Reading the interface between a minibinder and an iron-trafficking protein

The target is an Fe(2+)-trafficking protein from Phycisphaerae, possibly a single domain of it: MSTAELDARIQQFRKMAGDDPNNELGHFSLGKALLDAGQHQEAAQSFQRVLALNPNIGKAYQLLADAQLKLGQREFAVETLQRGIQTAHNRGDLMPRNEMSKSLKELGIEPPTFESTVAAAQVGEGQIQCNRCGRVMPKMANPPFRNAQGQMIQEKICAECWKEWIGMGTKVINELRLPLNDPQAQKMYDQHMLEFLNLT

The starting binder has 73 residues: QRLVRLDALVGLLERANPETAVQMVEHLLDEPDGRFMADSIRAAIEALERMPPQDSPEVAEVIERLRRILAQA

Structure prediction before any mutation:
Amino acid sequence: MSTAELDARIQQFRKMAGDDPNNELGHFSLGKALLDAGQHQEAAQSFQRVLALNPNIGKAYQLLADAQLKLGQREFAVETLQRGIQTAHNRGDLMPRNEMSKSLKELGIEPPTFESTVAAAQVGEGQIQCNRCGRVMPKMANPPFRNAQGQMIQEKICAECWKEWIGMGTKVINELRLPLNDPQAQKMYDQHMLEFLNLT
Amino acid sequence: QRLVRLDALVGLLERANPETAVQMVEHLLDEPDGRFMADSIRAAIEALERMPPQDSPEVAEVIERLRRILAQA
């Protein structure tokens, strides 16, 4: 992506975050664009705002820690990962917990020991291991959409994580303010959905 | 105070199963301080009426809720 394209995206997402400052989606998108552009201090501020609005977004802890490491703020990054690990553990979000634990270990800090169920997990008939939270959950009875993407979501995402996306997807719809039946709007919705569900 | 974009759902409703369609519409209707345009409500109703499988009671209930909102406009 060119420097001009990165700058235009930053301006767009800065406006979104300013127009709806209590919606973490704008701050999250801004933080990612700033991180891609190498503006690590402002990226960290954006991800801190995301976590102030919704402390349950495990990806925001990872991206905040990344920005802090790029700023040479190793001690802050360790604290951020430890907070994210605890939050993910309390929610049963095993995949983000384990990913952040690996990141912490790479920084030379021994992460908390948990009984790992990821490698030893037994997925029974009619169950799936959710690609977002890592829990073994019942497979949704019907695909959410009547296409191949809906079948993929049914196979990989539990009903609880799907319900959380529906709530977040409402914020995406309101924030984007896109024209009716616009294929670009549907593509943007799908991109946010796949990122939220950890299916990108 | 915030205009809720029910019409933005139309493309999603065309591919959604009934449960997902109801969840999407209800989350938008439940937005605090939401305001609806009559044309947006009509577009959502038309999309829901086209969606298979037909005869879903959950979809019918959401259509009736949308019709009540339209009638008050």

The site combines a target loop, P143 to R146, with helical residues such as W162, I166, T170 and Y189. The binder meets it mainly through its first two helices and the loop between them. All structures and outcomes here come from computer prediction, so real binding may differ.

Each trial alters the parent, the best design so far. Substitutions are always in the binder, and residues numbered above 73 belong to the target, as does D20.

1. Binder loop residue E31 rests against target T170, while M51, in another loop, only grazes R146. What is the net effect of E31V+M51F on binding? Prediction: essentially none, so the parent stays. V31 finds no steady contact, and F51 remains peripheral. Binder P52 leaves R146 while R2 gains a salt bridge to E175, so small changes may cancel.

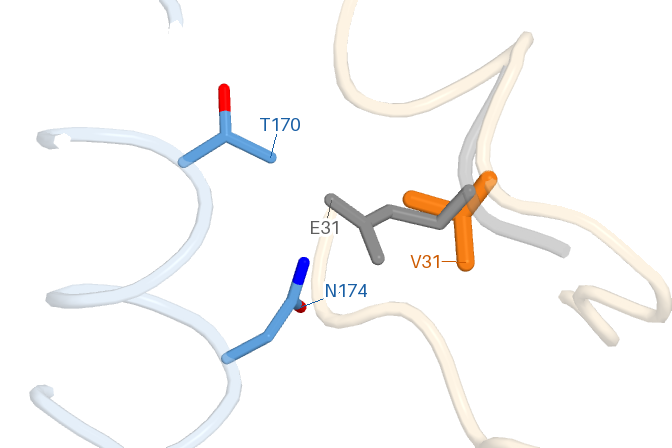
E31V near target T170 and N174, with the old side chain gray, the new one orange and target residues blue. These views use one predicted model apiece and draw its polar contacts as dashes; the text follows the consensus of the predictions, so the two can differ.

2. G11, in helix 1, brushes target N181 and Q186. T20, in helix 2, packs against and hydrogen-bonds to both W162 and P144, the latter at its backbone. What would you expect from G11L+T20Y? Prediction: probably weaker binding. L11 packs against N181 and Q186, and Y20 against M140, P143, P144 and W162, but threonine's hydrogen bonds vanish. Extra bulk may not replace them, though either substitution could be responsible.

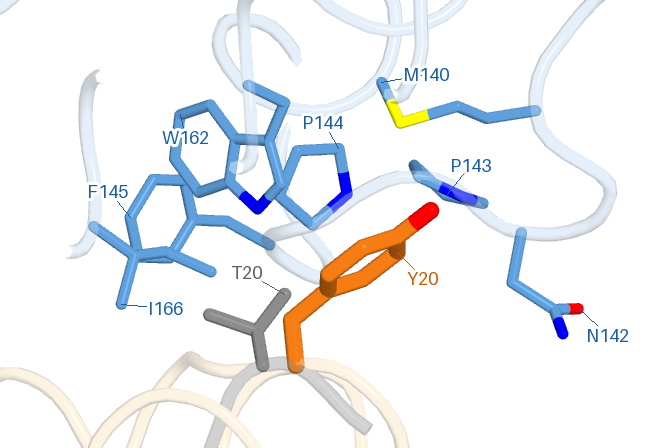
T20Y among target M140, P143, P144 and W162.

3. A16, in the loop between the helices, touches target F145 and hydrogen-bonds to R146 through its backbone. Would A16K make a stronger or a weaker candidate? Prediction: much weaker, it seems. The variant cannot be placed on the target with confidence. A long, positive side chain plausibly fits poorly beside a phenyl ring and an arginine.

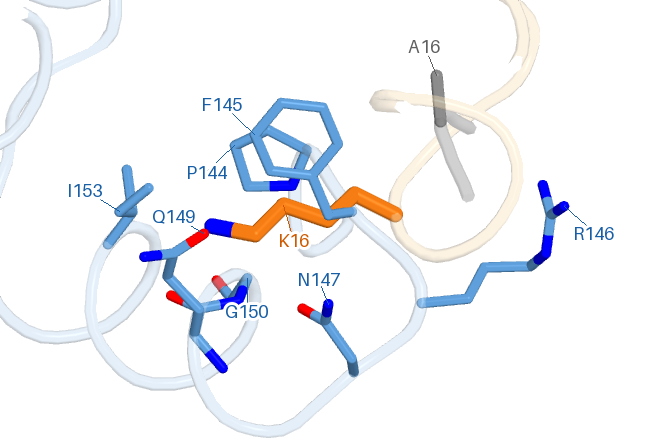
A16K laid onto the parent's pose, near target F145, R146 and Q149.

4. R15, in helix 1, packs against target F145, pairs backbones with R146, hydrogen-bonds to Q149 and forms a salt bridge with D190. E31 touches T170. Is binding lost with R15K+E31R? Prediction: yes, it declines. K15 keeps the packing and backbone bond but loses Q149 and D190, while R31 forms a salt bridge with target D20. Lysine may lack arginine's reach and spread of hydrogen-bond donors, although the pair obscures the cause.

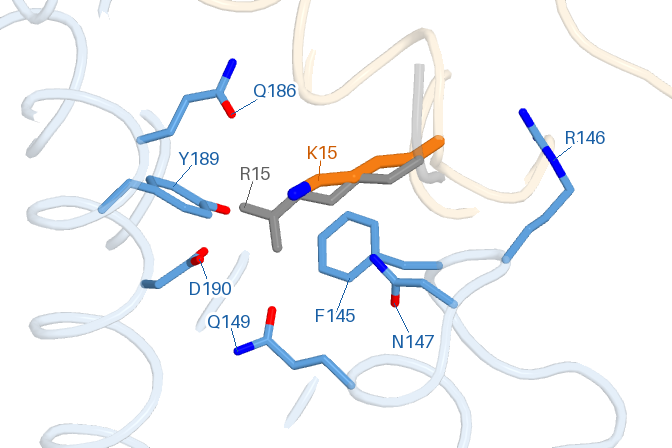
R15K beside target F145, R146, Q149 and D190.

5. D7, in helix 1, lies against target L180. What does D7S do to binding overall? Prediction: little or nothing, and the parent stays. Serine keeps that contact, and binder R5 comes near the like-charged R177. Leucine offers a carboxylate no partner, which may explain why the charge is dispensable.

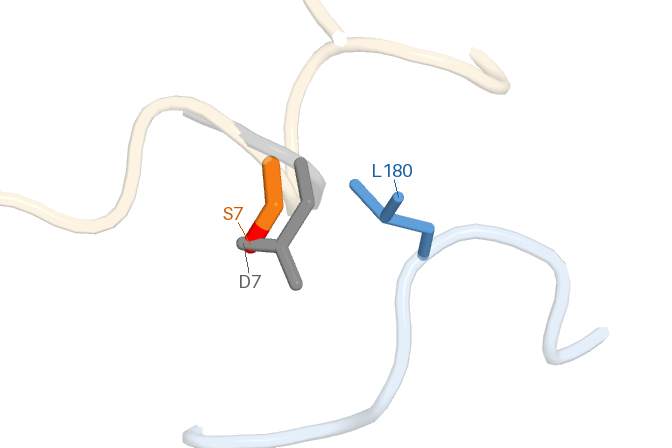
D7S next to target L180.

6. R5, in the binder's opening loop, hydrogen-bonds to the backbone of target R177 and L178. R15 contacts F145, R146, Q149 and D190. How would you expect R5Y+R15V to affect binding? Prediction: probably weaken it. Y5 merely packs against R177, and V15 keeps only F145 and the R146 backbone bond. Both R15 replacements lose Q149 and D190, suggesting that arginine's polar tip matters, but neither is tested alone.

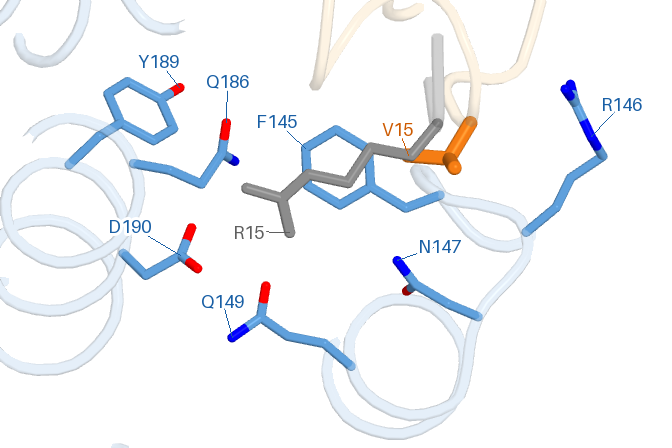
R15V near target F145, R146, Q149 and D190.

7. In helix 1, L9 packs against target I173, and the backbone of E14 hydrogen-bonds to R146. Is L9Y+E14F a stronger or a weaker candidate? Prediction: weaker, it seems. Both contacts survive, Y9 adds a hydrogen bond to N174, and binder E58 gains a salt bridge to R146. However, the R2–D20, R15–Q149 and P52–R146 contacts disappear. The two rings may shift the binder's seating.

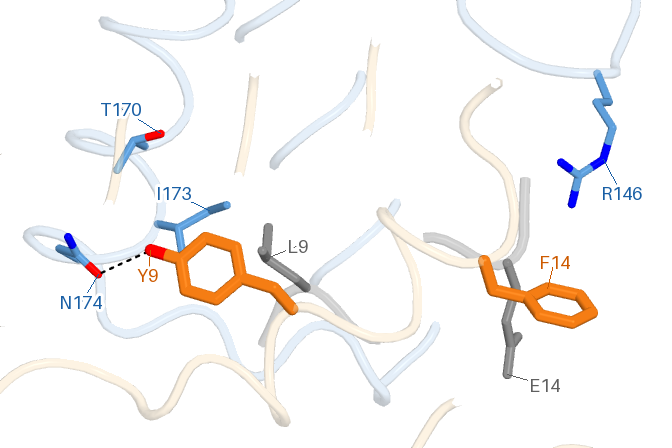
L9Y+E14F with target R146, I173 and N174.

8. E14 bonds to target R146 through its backbone. Is binding lost with E14D? Prediction: no, it is preserved, and the parent stays. D14 makes the same bond, which presumably depends little on side-chain length.

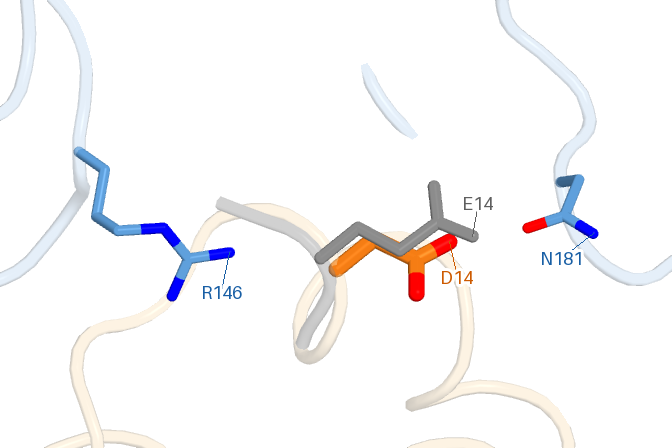
E14D near target R146 and N181.

9. T20 packs and hydrogen-bonds against target P144 and W162. What is the net effect of T20L? Prediction: a large loss in binding. Leucine touches P144, F145, W162 and I166 but makes no hydrogen bonds. Binder A16 and M24 also lose F145, and L9 loses I173. Taken with the tyrosine variant, this suggests the spot suits a small hydroxyl-bearing residue, with larger ones displacing their neighbors.

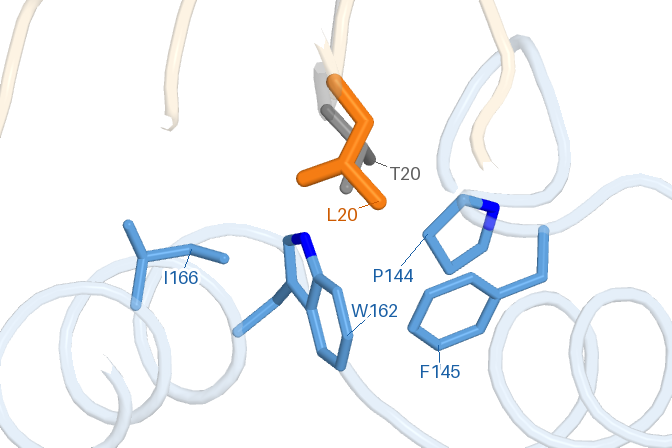
T20L among target P144, F145, W162 and I166.

10. A16 sits against target F145, its backbone bonded to R146. What, if anything, would A16F do to binding? Prediction: probably weaken it. F16 retains both contacts, but binder T20 loses its hydrogen bond to W162, M24 moves from F145 to T170, and the R2–D20 salt bridge breaks. Since lysine also fares poorly here, limited room is a likely explanation.

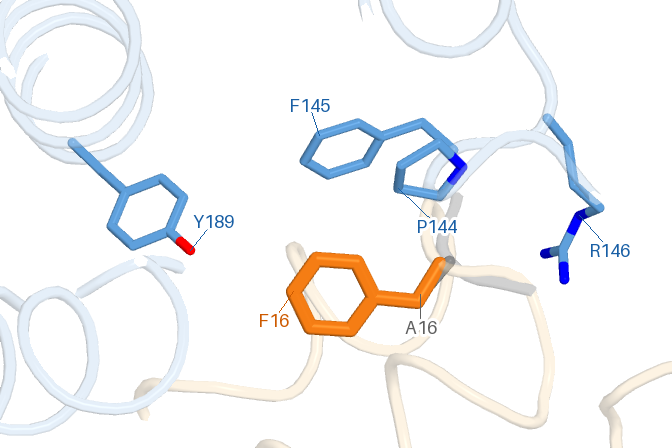
A16F beside target P144, F145, R146 and Y189.

11. H27, in helix 2, lies against target I166 and G167. Would H27S be a stronger or a weaker candidate? Prediction: stronger, it seems, and it becomes the parent. Serine trades that packing for a hydrogen bond to T170, and binder Q23 gains one to W162. A short polar side chain may let the helix settle more comfortably against the target.

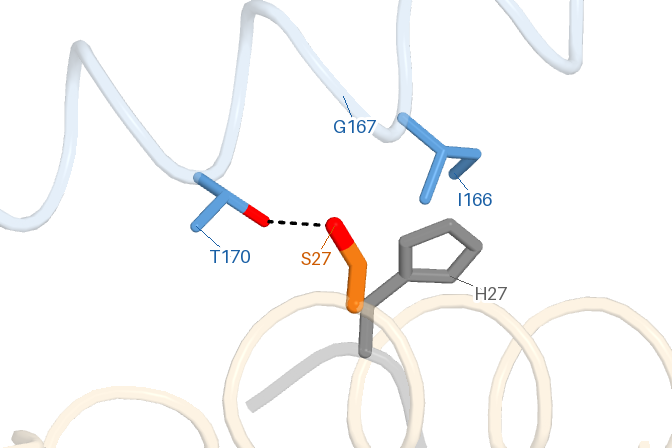
H27S facing target I166, G167 and T170.

12. In the new parent, G11 skims target L180, N181 and Q186, while L28, in helix 2, touches T170. Is binding lost with G11P+L28M? Prediction: no, it is gained, and both substitutions carry forward. P11 packs against L180 and N181, and M28 extends across T170, I173 and N174. Proline's compact ring and methionine's flexible reach may fill gaps, though their shares cannot be separated. Binder R15 loses its bond to Q149, so that bond appears dispensable.

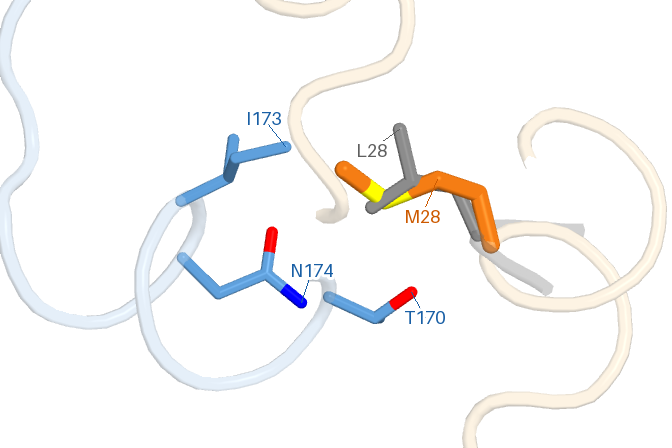
L28M alongside target T170, I173 and N174.

13. L12, in helix 1, packs against target L180 and Y189, while A16 contacts F145 and R146. What is the net effect of L12Q+A16K? Prediction: a large loss in binding. Q12 keeps its packing and adds a hydrogen bond to Q186, but K16 loses the backbone bond to R146. Binder R15 loses F145 and D190, and T20 stops packing against P144. A16K alone was very damaging in trial 3, so it could account for this without L12Q.

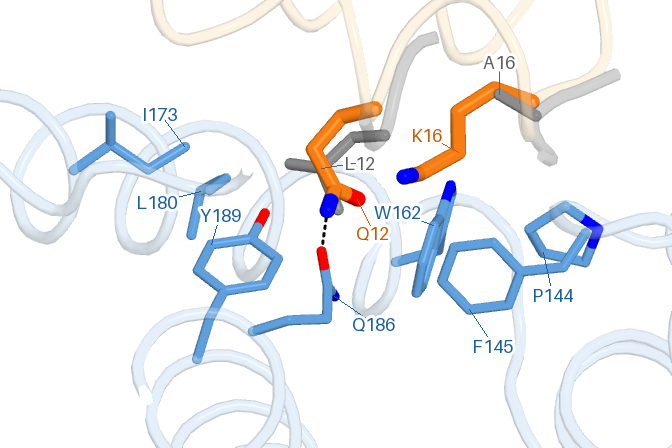
L12Q+A16K near target F145, L180, Q186 and Y189.

14. A8, in helix 1, makes only glancing contact with target I173, L178 and L180. What would you expect A8D to do to binding? Prediction: probably nothing, so the parent stays. D8 packs against I173 without gaining a polar partner. The contacts do not explain why a charge is tolerated beside these hydrophobic residues.

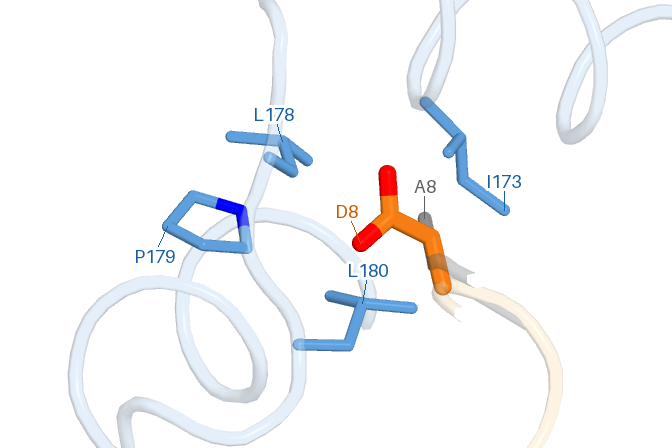
A8D near target I173, L178 and L180.

15. E14 still hydrogen-bonds to target R146 through its backbone. Would E14R be a stronger or a weaker candidate? Prediction: neither; it seems equivalent, and the parent stays. R14 keeps the bond, as aspartate and phenylalanine did. Even reversed charge is tolerated, probably because the main chain does the work.

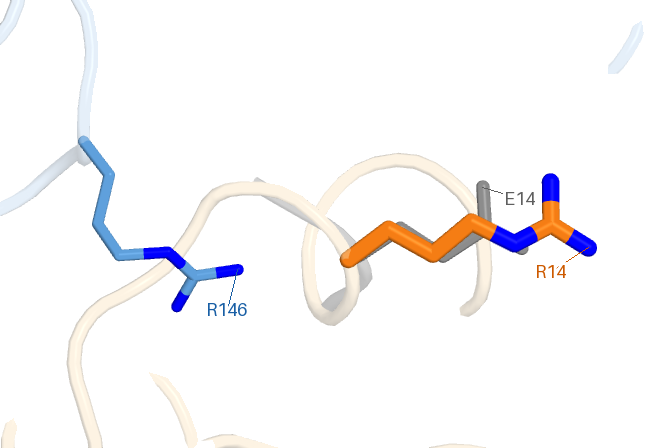
E14R next to target R146.

The best design comes from trial 12 and carries G11P+H27S+L28M. It has a confidently modelled interface and is predicted to bind far better than the starting design: QRLVRLDALVPLLERANPETAVQMVESMLDEPDGRFMADSIRAAIEALERMPPQDSPEVAEVIERLRRILAQA

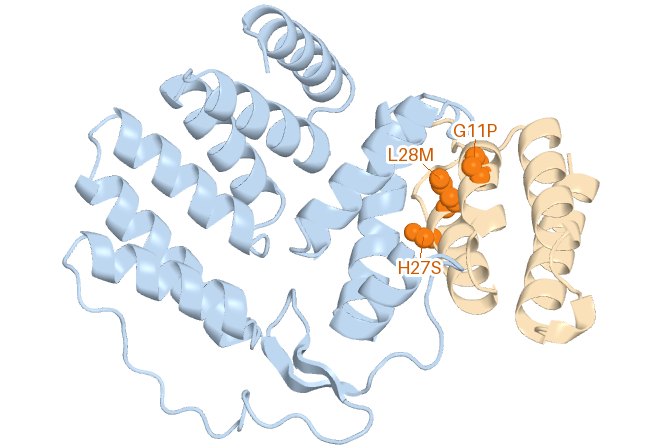
The final complex, with the target pale blue, the binder pale orange and side chains that differ from the start as orange spheres.

What does this target want? The predictions favor a close fit between binder residues 14 to 17 and the target's P143–R146 loop, held largely by backbone hydrogen bonds. Position 14 accepts either charge, while 16 should stay small. Position 20 favors threonine, hydrogen-bonded to W162. Arginine looks preferable at 15, where it reaches D190, although that evidence comes from paired substitutions.

Around this core, the predictions favor a small hydroxyl-bearing residue at 27 for target T170 and, as a pair, proline at 11 against L180 and N181 with methionine at 28 across T170, I173 and N174. Binder L12 supplies hydrophobic packing against L180 and Y189, as M24 does against F145 and I166, though neither is tested alone. The main things to avoid are bulk at 16 or 20 and added packing that costs the hydrogen bonds around the target loop.